The site on the ABM domain-containing protein from Agromyces sp. Soil535 posed a mixed chemical problem. Nonpolar and aromatic side chains lay among many acidic ones across helices, strands and loops, so a binder had to cover greasy surface without stranding charges away from water. All structures and binding outcomes described here were computed, and none was measured.

Target sequence: MGVVMTQPFILVASYPVKPNKLDEIQDRCQSIAALVESNEPQLLAFHFYFDEAGGRLGVIQVHPDAASMERHMEVIAEHLATAWDWLDDEGGEQHWFGTPPDVLTHYAVEHGETVDAFAAHVAGFTRSQASLVG

Starting nanobody: QVQLQESGGGLVQPGGSLRLSCSASGSEFSFSSLGWYRQALGKQRELVANITIDGDIYYIDSVKGRFTISRDNAKNMVYLQMNSLKPEDTAVYFCNAIKKLGKNSGLFAFYWGQGTQVTVSS

In silico complex, binder last:
């Protein structure tokens, strides 16, 4: 008997790594991944990748819903505060798939910004029952 | 580490007033947005009021003219003065802070208080 899953919320992001911080990638990513794994049991997938040719760190996150993304942003807030010690904000890219958390929507309206998201789900699936039994 | 602590909730009669306070502790308090959300029993969380680092203020329509948000950057405090309270204002009120961490990346840190109960009943 399986759980009916909502449409997933997916984040794909990448950032240049500062050239003098390349030797810190493994430790920093392992620290973040361990924190996320232990504090976010509902998160469906969380992976870091490194593009050696471009010097860019990539991250992909698959959340069951926007509330999971909001929780994630609370969990990693202190790590995010030091992100620019080793990542370069200037070249950062993020792509959001799904309806953003309401706090981000309100923030964007309040600051005259648009939320750059692919909010309208068209089709797809997630294999939910076998991979979520814990 | 940033912590938000709320105070000022309680029981009040219709037409009464309450003032909510939220203190932010930590070494740097340059939040892009500080505000108040509320959640009534069985309802979705909703924005009540927000104040940006530039001093821009936003209210939902149902509280305009009755509620006033303010911030004291020197004390790292945000306040919500609630006047002319109505039973429909009954909810848990949450302090919220958002720090945008980069100009291009959409990288945000979120902070929430534990919530304070406001009950308006005769």
């Amino acid at each position: 008997m399986g759980v009916v899953m909502t449409q997933p919320f997916i984040l794909v992001a990448s950032y240049p790594v500062k050239p003098n911080k390349l030797d810190e990638i493994q430790d920093r990513c392992q620290s973040i991944a361990a924190l996320v794994e232990s504090n976010e049991p509902q998160l469906l997938a969380f992976h870091f990748y490194f593009d050696e040719a471009g010097g860019r760190l990539g991250v992909i996150q698959v959340h069951p819903d926007a509330a999971s993304m909001e929780r994630h942003m609370e969990v990693i807030a202190e790590h995010l505060a030091t992100a620019w010690d080793w990542l370069d904000d200037e070249g950062g890219e993020q792509h959001w798939f799904g309806t953003p958390p309401d706090v981000l929507t309100h923030y964007a309206v309040e600051h005259g910004e648009t939320v750059d998201a692919f909010a309208a789900h068209v089709a797809g699936f997630t294999r939910s029952q076998a991979s979520l039994v814990g | 580490q940033v912590q938000l602590q709320e105070s000022g909730g309680g029981l009040v009669q219709p037409g009464g007033s309450l003032r909510l306070s939220c203190s932010a502790s930590g070494s740097e308090f340059s939040f892009s947005s500080l505000g108040w959300y509320r959640q009534a029993l069985g309802k979705q969380r909703e924005l009540v009021a927000n104040i940006t680092i530039d001093g821009d203020i936003y209210y939902i329509d149902s509280v305009k003219g009755r509620f006033t948000i303010s911030r004291d950057n020197a004390k790292n405090m945000v306040y919500l003065q609630m006047n002319s309270l109505k039973p429909e204002d009954t909810a848990v009120y949450f302090c919220n802070a958002i720090k945008k961490l980069g100009k291009n990346s959409g990288l945000f840190a979120f902070y929430w208080g534990q919530g304070t109960q406001v009950t308006v009943s005769s």

Residues were numbered sequentially along each chain, not by an antibody scheme. Each round made substitutions in the running best, initially the starting nanobody.

Round 1 made L107->G and F108->L in CDR3, where L107 had rested on target L80 and W84, and F108 on target M73, L104 and Y107. By the model, the variant was far less likely to bind. It could not be placed reliably on the target. Glycine may have removed needed packing and loosened the loop, although neither substitution was tested alone.

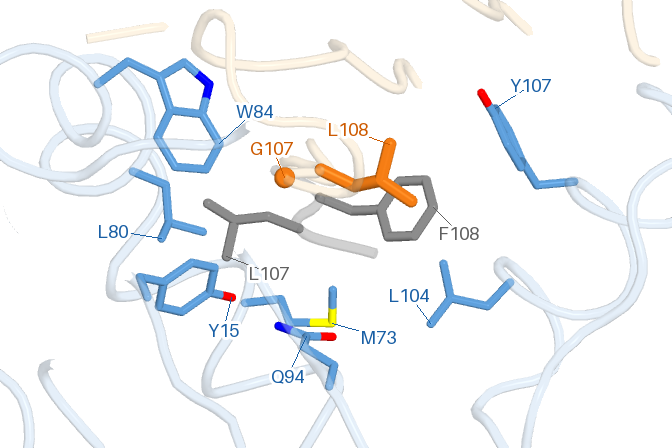
L107->G and F108->L overlaid on the earlier pose near target M73, W84 and Y107, with old side chains gray, new ones orange and target residues blue. Throughout, dashed lines are the polar contacts of just the one model drawn; the text follows the consensus of the predictions, so the two can differ.

Round 2 paired T52->S in CDR2 with Y111->F in CDR3, replacing residues that touched target H111 and A77, respectively. The predicted likelihood of binding hardly moved, and the running best stood. S52 met target E110 instead, while F111 stayed on A77, suggesting that the tyrosine hydroxyl was dispensable.

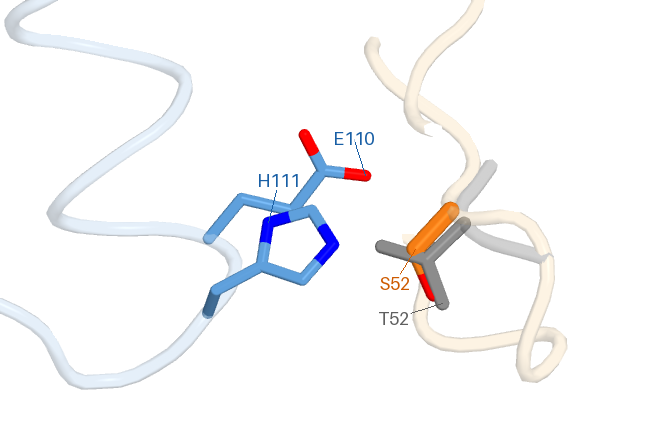
T52->S beside target E110 and H111.

Round 3 made L107->I alone, at the CDR3 contact with target L80 and W84. The variant was about as likely to bind, by the model, and was not kept. Isoleucine held both contacts and added target Y15, while binder F108 lost target M73. This patch apparently accepted either aliphatic shape.

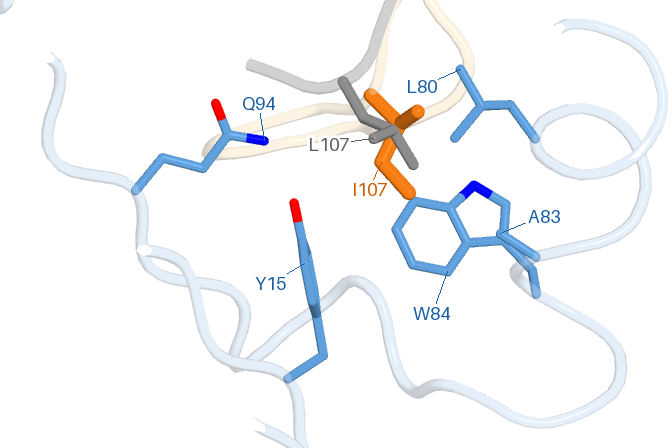
L107->I among target Y15, L80 and W84.

Round 4 combined L101->M and F110->Y in CDR3. L101 had touched target L80 and made a backbone hydrogen bond to W84, while F110 lay against target E70, M73, V103 and L104. The model judged the pair less likely to bind. M101 added target A81, Y110 traded target L104 for P101, and binder K100 and F108 each lost some packing. A hydroxyl may have suited the partly nonpolar pocket poorly, but its effect was not isolated.

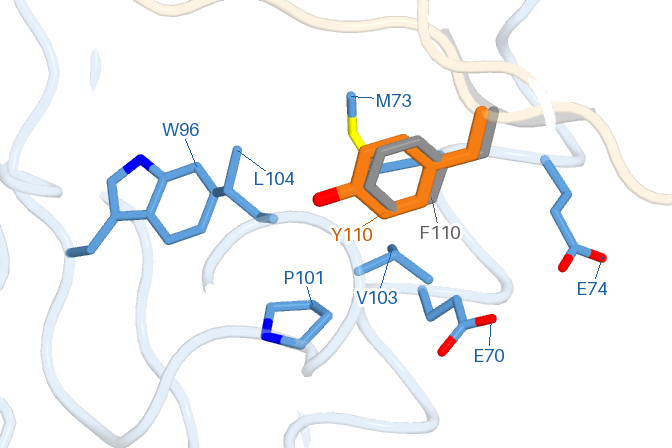
F110->Y with target E70, M73, P101, V103 and L104.

Round 5 introduced I98->P and A109->P in CDR3, where I98 had covered target V103 and Y107, and A109 had met target A77. Binding was far less likely in the model, which found no dependable arrangement for the complex. Proline lacks an amide hydrogen and restricts the backbone, so either substitution could have distorted the loop.

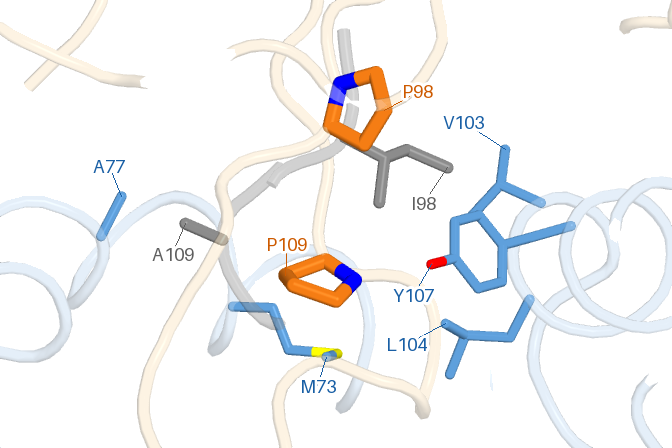
I98->P and A109->P overlaid on the earlier pose near target A77, V103 and Y107.

Round 6 made G102->L at a CDR3 glycine that only grazed target W84 and D89. This design was more likely to bind, by the model, and became the running best. Leucine reached target L87, and the nanobody shifted. Framework R45 gained a salt bridge to target E74 and framework L47 met target D102 and V103, while binder S32 and Y37 lost hydrogen bonds. Added nonpolar contact plausibly helped, though the repositioning may also have mattered.

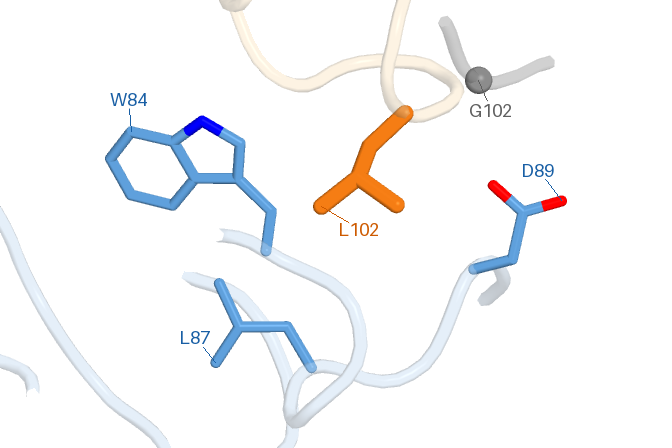
G102->L near target W84, L87 and D89.

Round 7 brought together S33->H in CDR1 and L101->R and F110->I in CDR3. S33 had brushed target V103, and L101 had touched target A81. F110 had contacted target E70, M73, E74 and V103, with a hydrogen bond between its backbone and that of M73. The result was far less likely to bind, by the model. No reliable pose emerged, so contacts could not show which substitution was responsible.

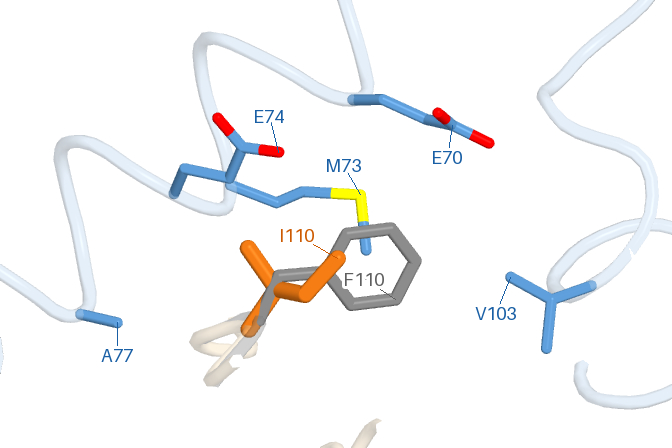
F110->I overlaid on the earlier pose among target E70, M73, E74 and V103.

Round 8 made N50->Y in CDR2 with L107->R and Y111->R in CDR3. N50 had only skimmed target V103, whereas L107 and Y111 sat on target W84 and A77. The model rated binding far less likely and gave no trustworthy placement. Despite the site's acidity, arginines may have been poor replacements at these nonpolar contacts, though the added tyrosine could also have contributed.

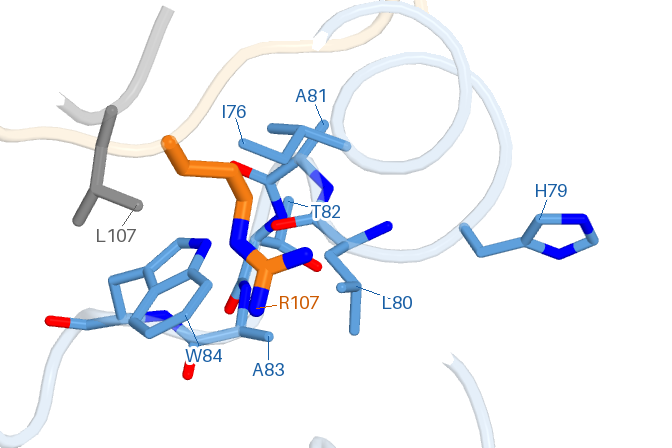
L107->R overlaid on the earlier pose near target L80, A81 and W84.

Round 9 combined T52->I in CDR2 with L101->K and S105->V in CDR3. T52 had hydrogen-bonded to target H111, while L101 and S105 touched target A81 and Y15. By the model, this variant was far less likely to bind. In a shifted pose, I52 touched H111 without the hydrogen bond, K101 lay on target W84, and V105 met target G92, E93 and Q94. The lost hydroxyl at 52 or the new charge at 101 may have been costly.

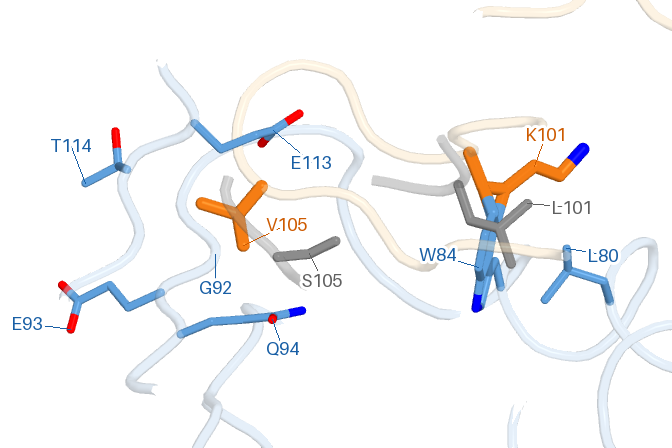
S105->V and L101->K near target W84, G92, E93 and Q94, with the old binder overlaid on the new pose.

Round 10 made F108->L and F110->L in CDR3. F108 had packed against target M73, L104 and Y107, and F110 against target E70, M73, E74 and V103. The design was far more likely to bind, by the model, and both substitutions were carried forward. L108 gave up L104, while L110 kept its predecessor's contacts, including the backbone bond to M73. Binder S32, Y37 and R45 regained target H111, H106 and E70, respectively, as the framework contacts gained in round 6 disappeared. Smaller side chains perhaps let the loop settle against the helices, but neither could be credited alone.

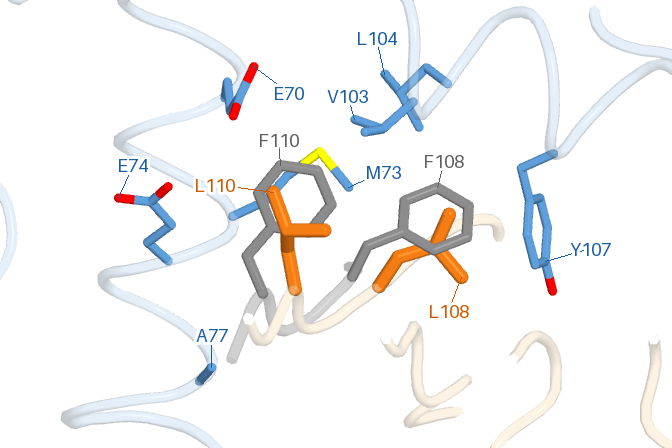
F108->L and F110->L against target E70, M73, E74, V103 and Y107.

Round 11 tested S105->V by itself, at the CDR3 contact with target Y15. Binding was neither more nor less likely in the model, and serine stayed. Valine leaned on target Q94, and binder N104 gained contacts with target D89 and E90, evidently without a net benefit.

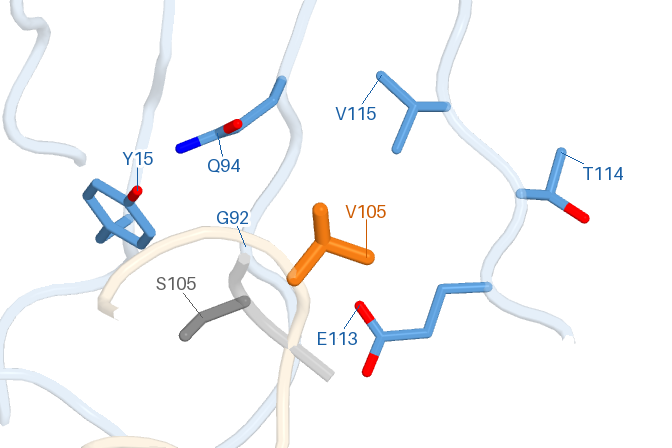
S105->V near target Y15, G92 and Q94.

Round 12 joined S105->V to G106->P in CDR3 and S30->I in CDR1. S105 had touched target Y15, the G106 backbone had hydrogen-bonded to target Q94, and S30 had no consistent partner. The model found the combination more likely to bind, making it the running best. V105 spanned target Y15, G92, E93 and Q94, and P106 kept the hydrogen bond while packing against target Q94, E113 and V115. Binder A109 added target I76. Since I30 still lacked a steady contact and valine alone had been neutral, proline plausibly helped by shaping the turn, although it was not isolated.

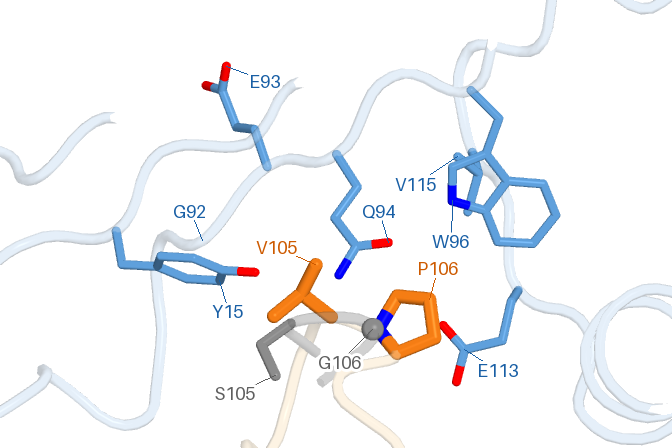
S105->V and G106->P with target Y15, Q94, E113 and V115.

Round 13 made T52->Y and Y58->V in CDR2. T52 had touched target H111, and Y58 had rested on target E110 and hydrogen-bonded to its backbone. The variant was about as likely to bind, by the model, and was set aside. Y52 reached target Y107 and hydrogen-bonded to E110 and the H106 backbone, whereas V58 kept only the packing on E110. Gains at one position may have offset losses at the other.

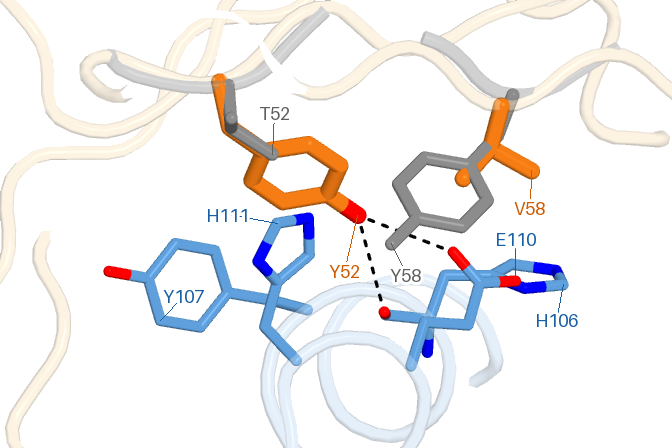
T52->Y and Y58->V beside target H106, Y107, E110 and H111.

Round 14 paired S33->Y in CDR1 with L110->I in CDR3. S33 had lain on target Y107, and L110 among target E70, M73, E74 and V103. Binding became less likely, by the model. Y33 extended to target E110 and H111, binder N50 and Y58 lost their hydrogen bonds to E110, and I110 lost target E70. Crowding by the tyrosine or branching near the backbone at 110 could have been responsible.

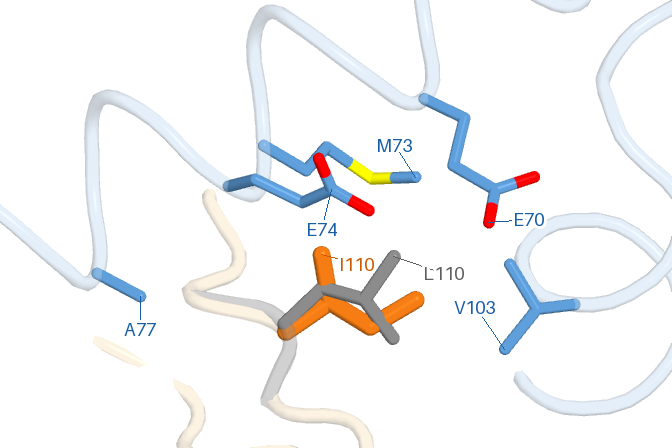
L110->I among target E70, M73, E74 and V103.

Round 15 made Y58->R in CDR2 with N104->S and L110->M in CDR3. Y58 had engaged target E110, N104 had touched target E90, and L110 had filled the pocket by target M73. The modelled chance of binding was essentially unchanged, and none was retained. R58 formed a salt bridge with target E110 and a hydrogen bond to H106. S104 bonded to the backbone of target D89, G91 and G92, and M110 preserved the leucine's contacts. The added polar bonds may only have repaid the cost of displacing water.

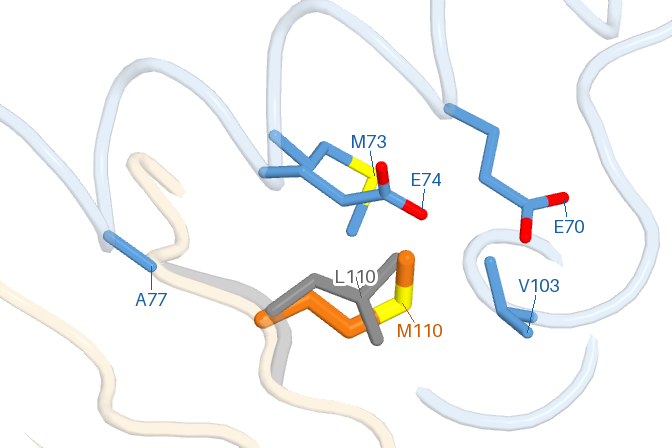
L110->M among target E70, M73, E74 and V103.

Round 16 made K100->R at the CDR3 salt bridge with target E113. By the model, the two designs were similarly likely to bind, so lysine remained. Arginine kept the bridge and added a hydrogen bond to target Y107, suggesting that either positive side chain served.

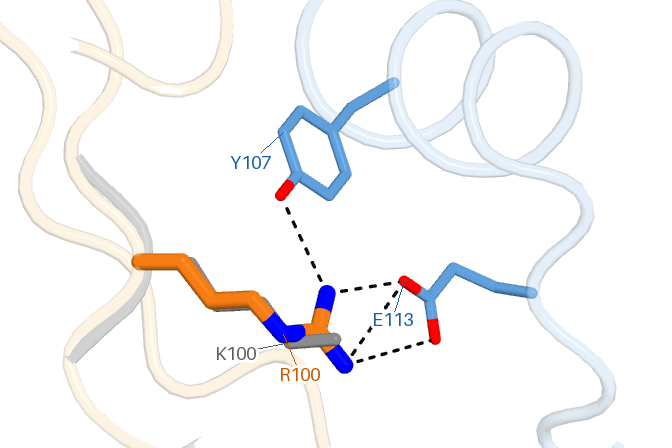
K100->R with target Y107 and E113.

Round 17 combined S33->I in CDR1 with V105->Y in CDR3. S33 had touched target Y107, and V105 had spanned target Y15, G92, E93 and Q94. The variant was less likely to bind in the model. I33 added target H111, but Y105 lost target E93 and Q94, binder S32 left target Y107, and binder K103 lost contacts with target D89 and E90. Extra bulk at either position may have displaced its neighbors.

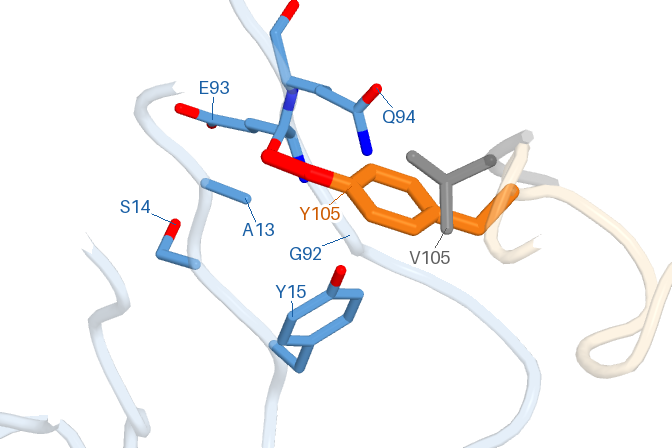
V105->Y near target Y15, G92, E93 and Q94.

The overall best was the design from round 12, carrying S30->I, G102->L, S105->V, G106->P, F108->L and F110->L. By the model, it was far more likely to bind than the starting nanobody, and its interface was predicted with confidence.

Final nanobody: QVQLQESGGGLVQPGGSLRLSCSASGSEFIFSSLGWYRQALGKQRELVANITIDGDIYYIDSVKGRFTISRDNAKNMVYLQMNSLKPEDTAVYFCNAIKKLLKNVPLLALYWGQGTQVTVSS

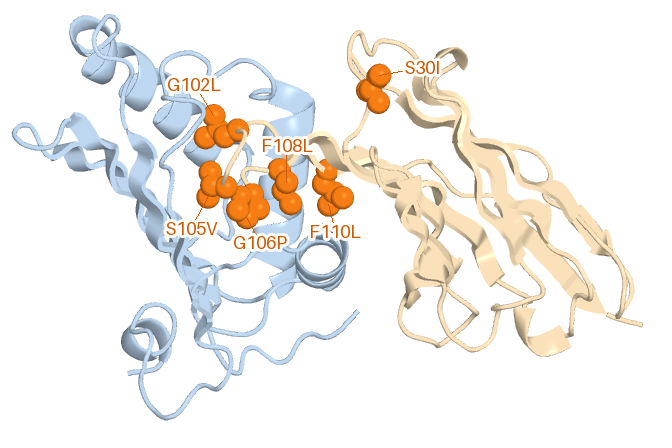
The final complex, with the target pale blue, the binder pale orange and side chains that differ from the start as orange spheres.

The predictions favored a largely nonpolar CDR3 with moderately sized side chains. Leucines at binder 108 and 110 together covered target M73, V103 and Y107, and methionine at 110 was tolerated in combination. Leucine or isoleucine at binder 107 suited target W84. Leucine at 102, which ended up against target Y15, was the only substitution shown to help alone, while valine and proline at 105 and 106 fitted around target Q94.

Around this core, the favored design met the target's acids with charged and polar partners. Binder R45 paired with target E70 and D102, binder K100 with target E113, and binder K103 with target E90. Binder N50 and Y58 hydrogen-bonded to target E110, and binder W112 to target E70 and E74. Further polar bonds brought no clear predicted gain.

The evidence on what to avoid came entirely from combined substitutions. With that caution, the predictions favored keeping binder position 33 small and avoiding positive charge at 101, 107 and 111, glycine at 107, proline at 98 and 109, and tyrosine at 105. At 110, they favored leucine or methionine over tyrosine or isoleucine.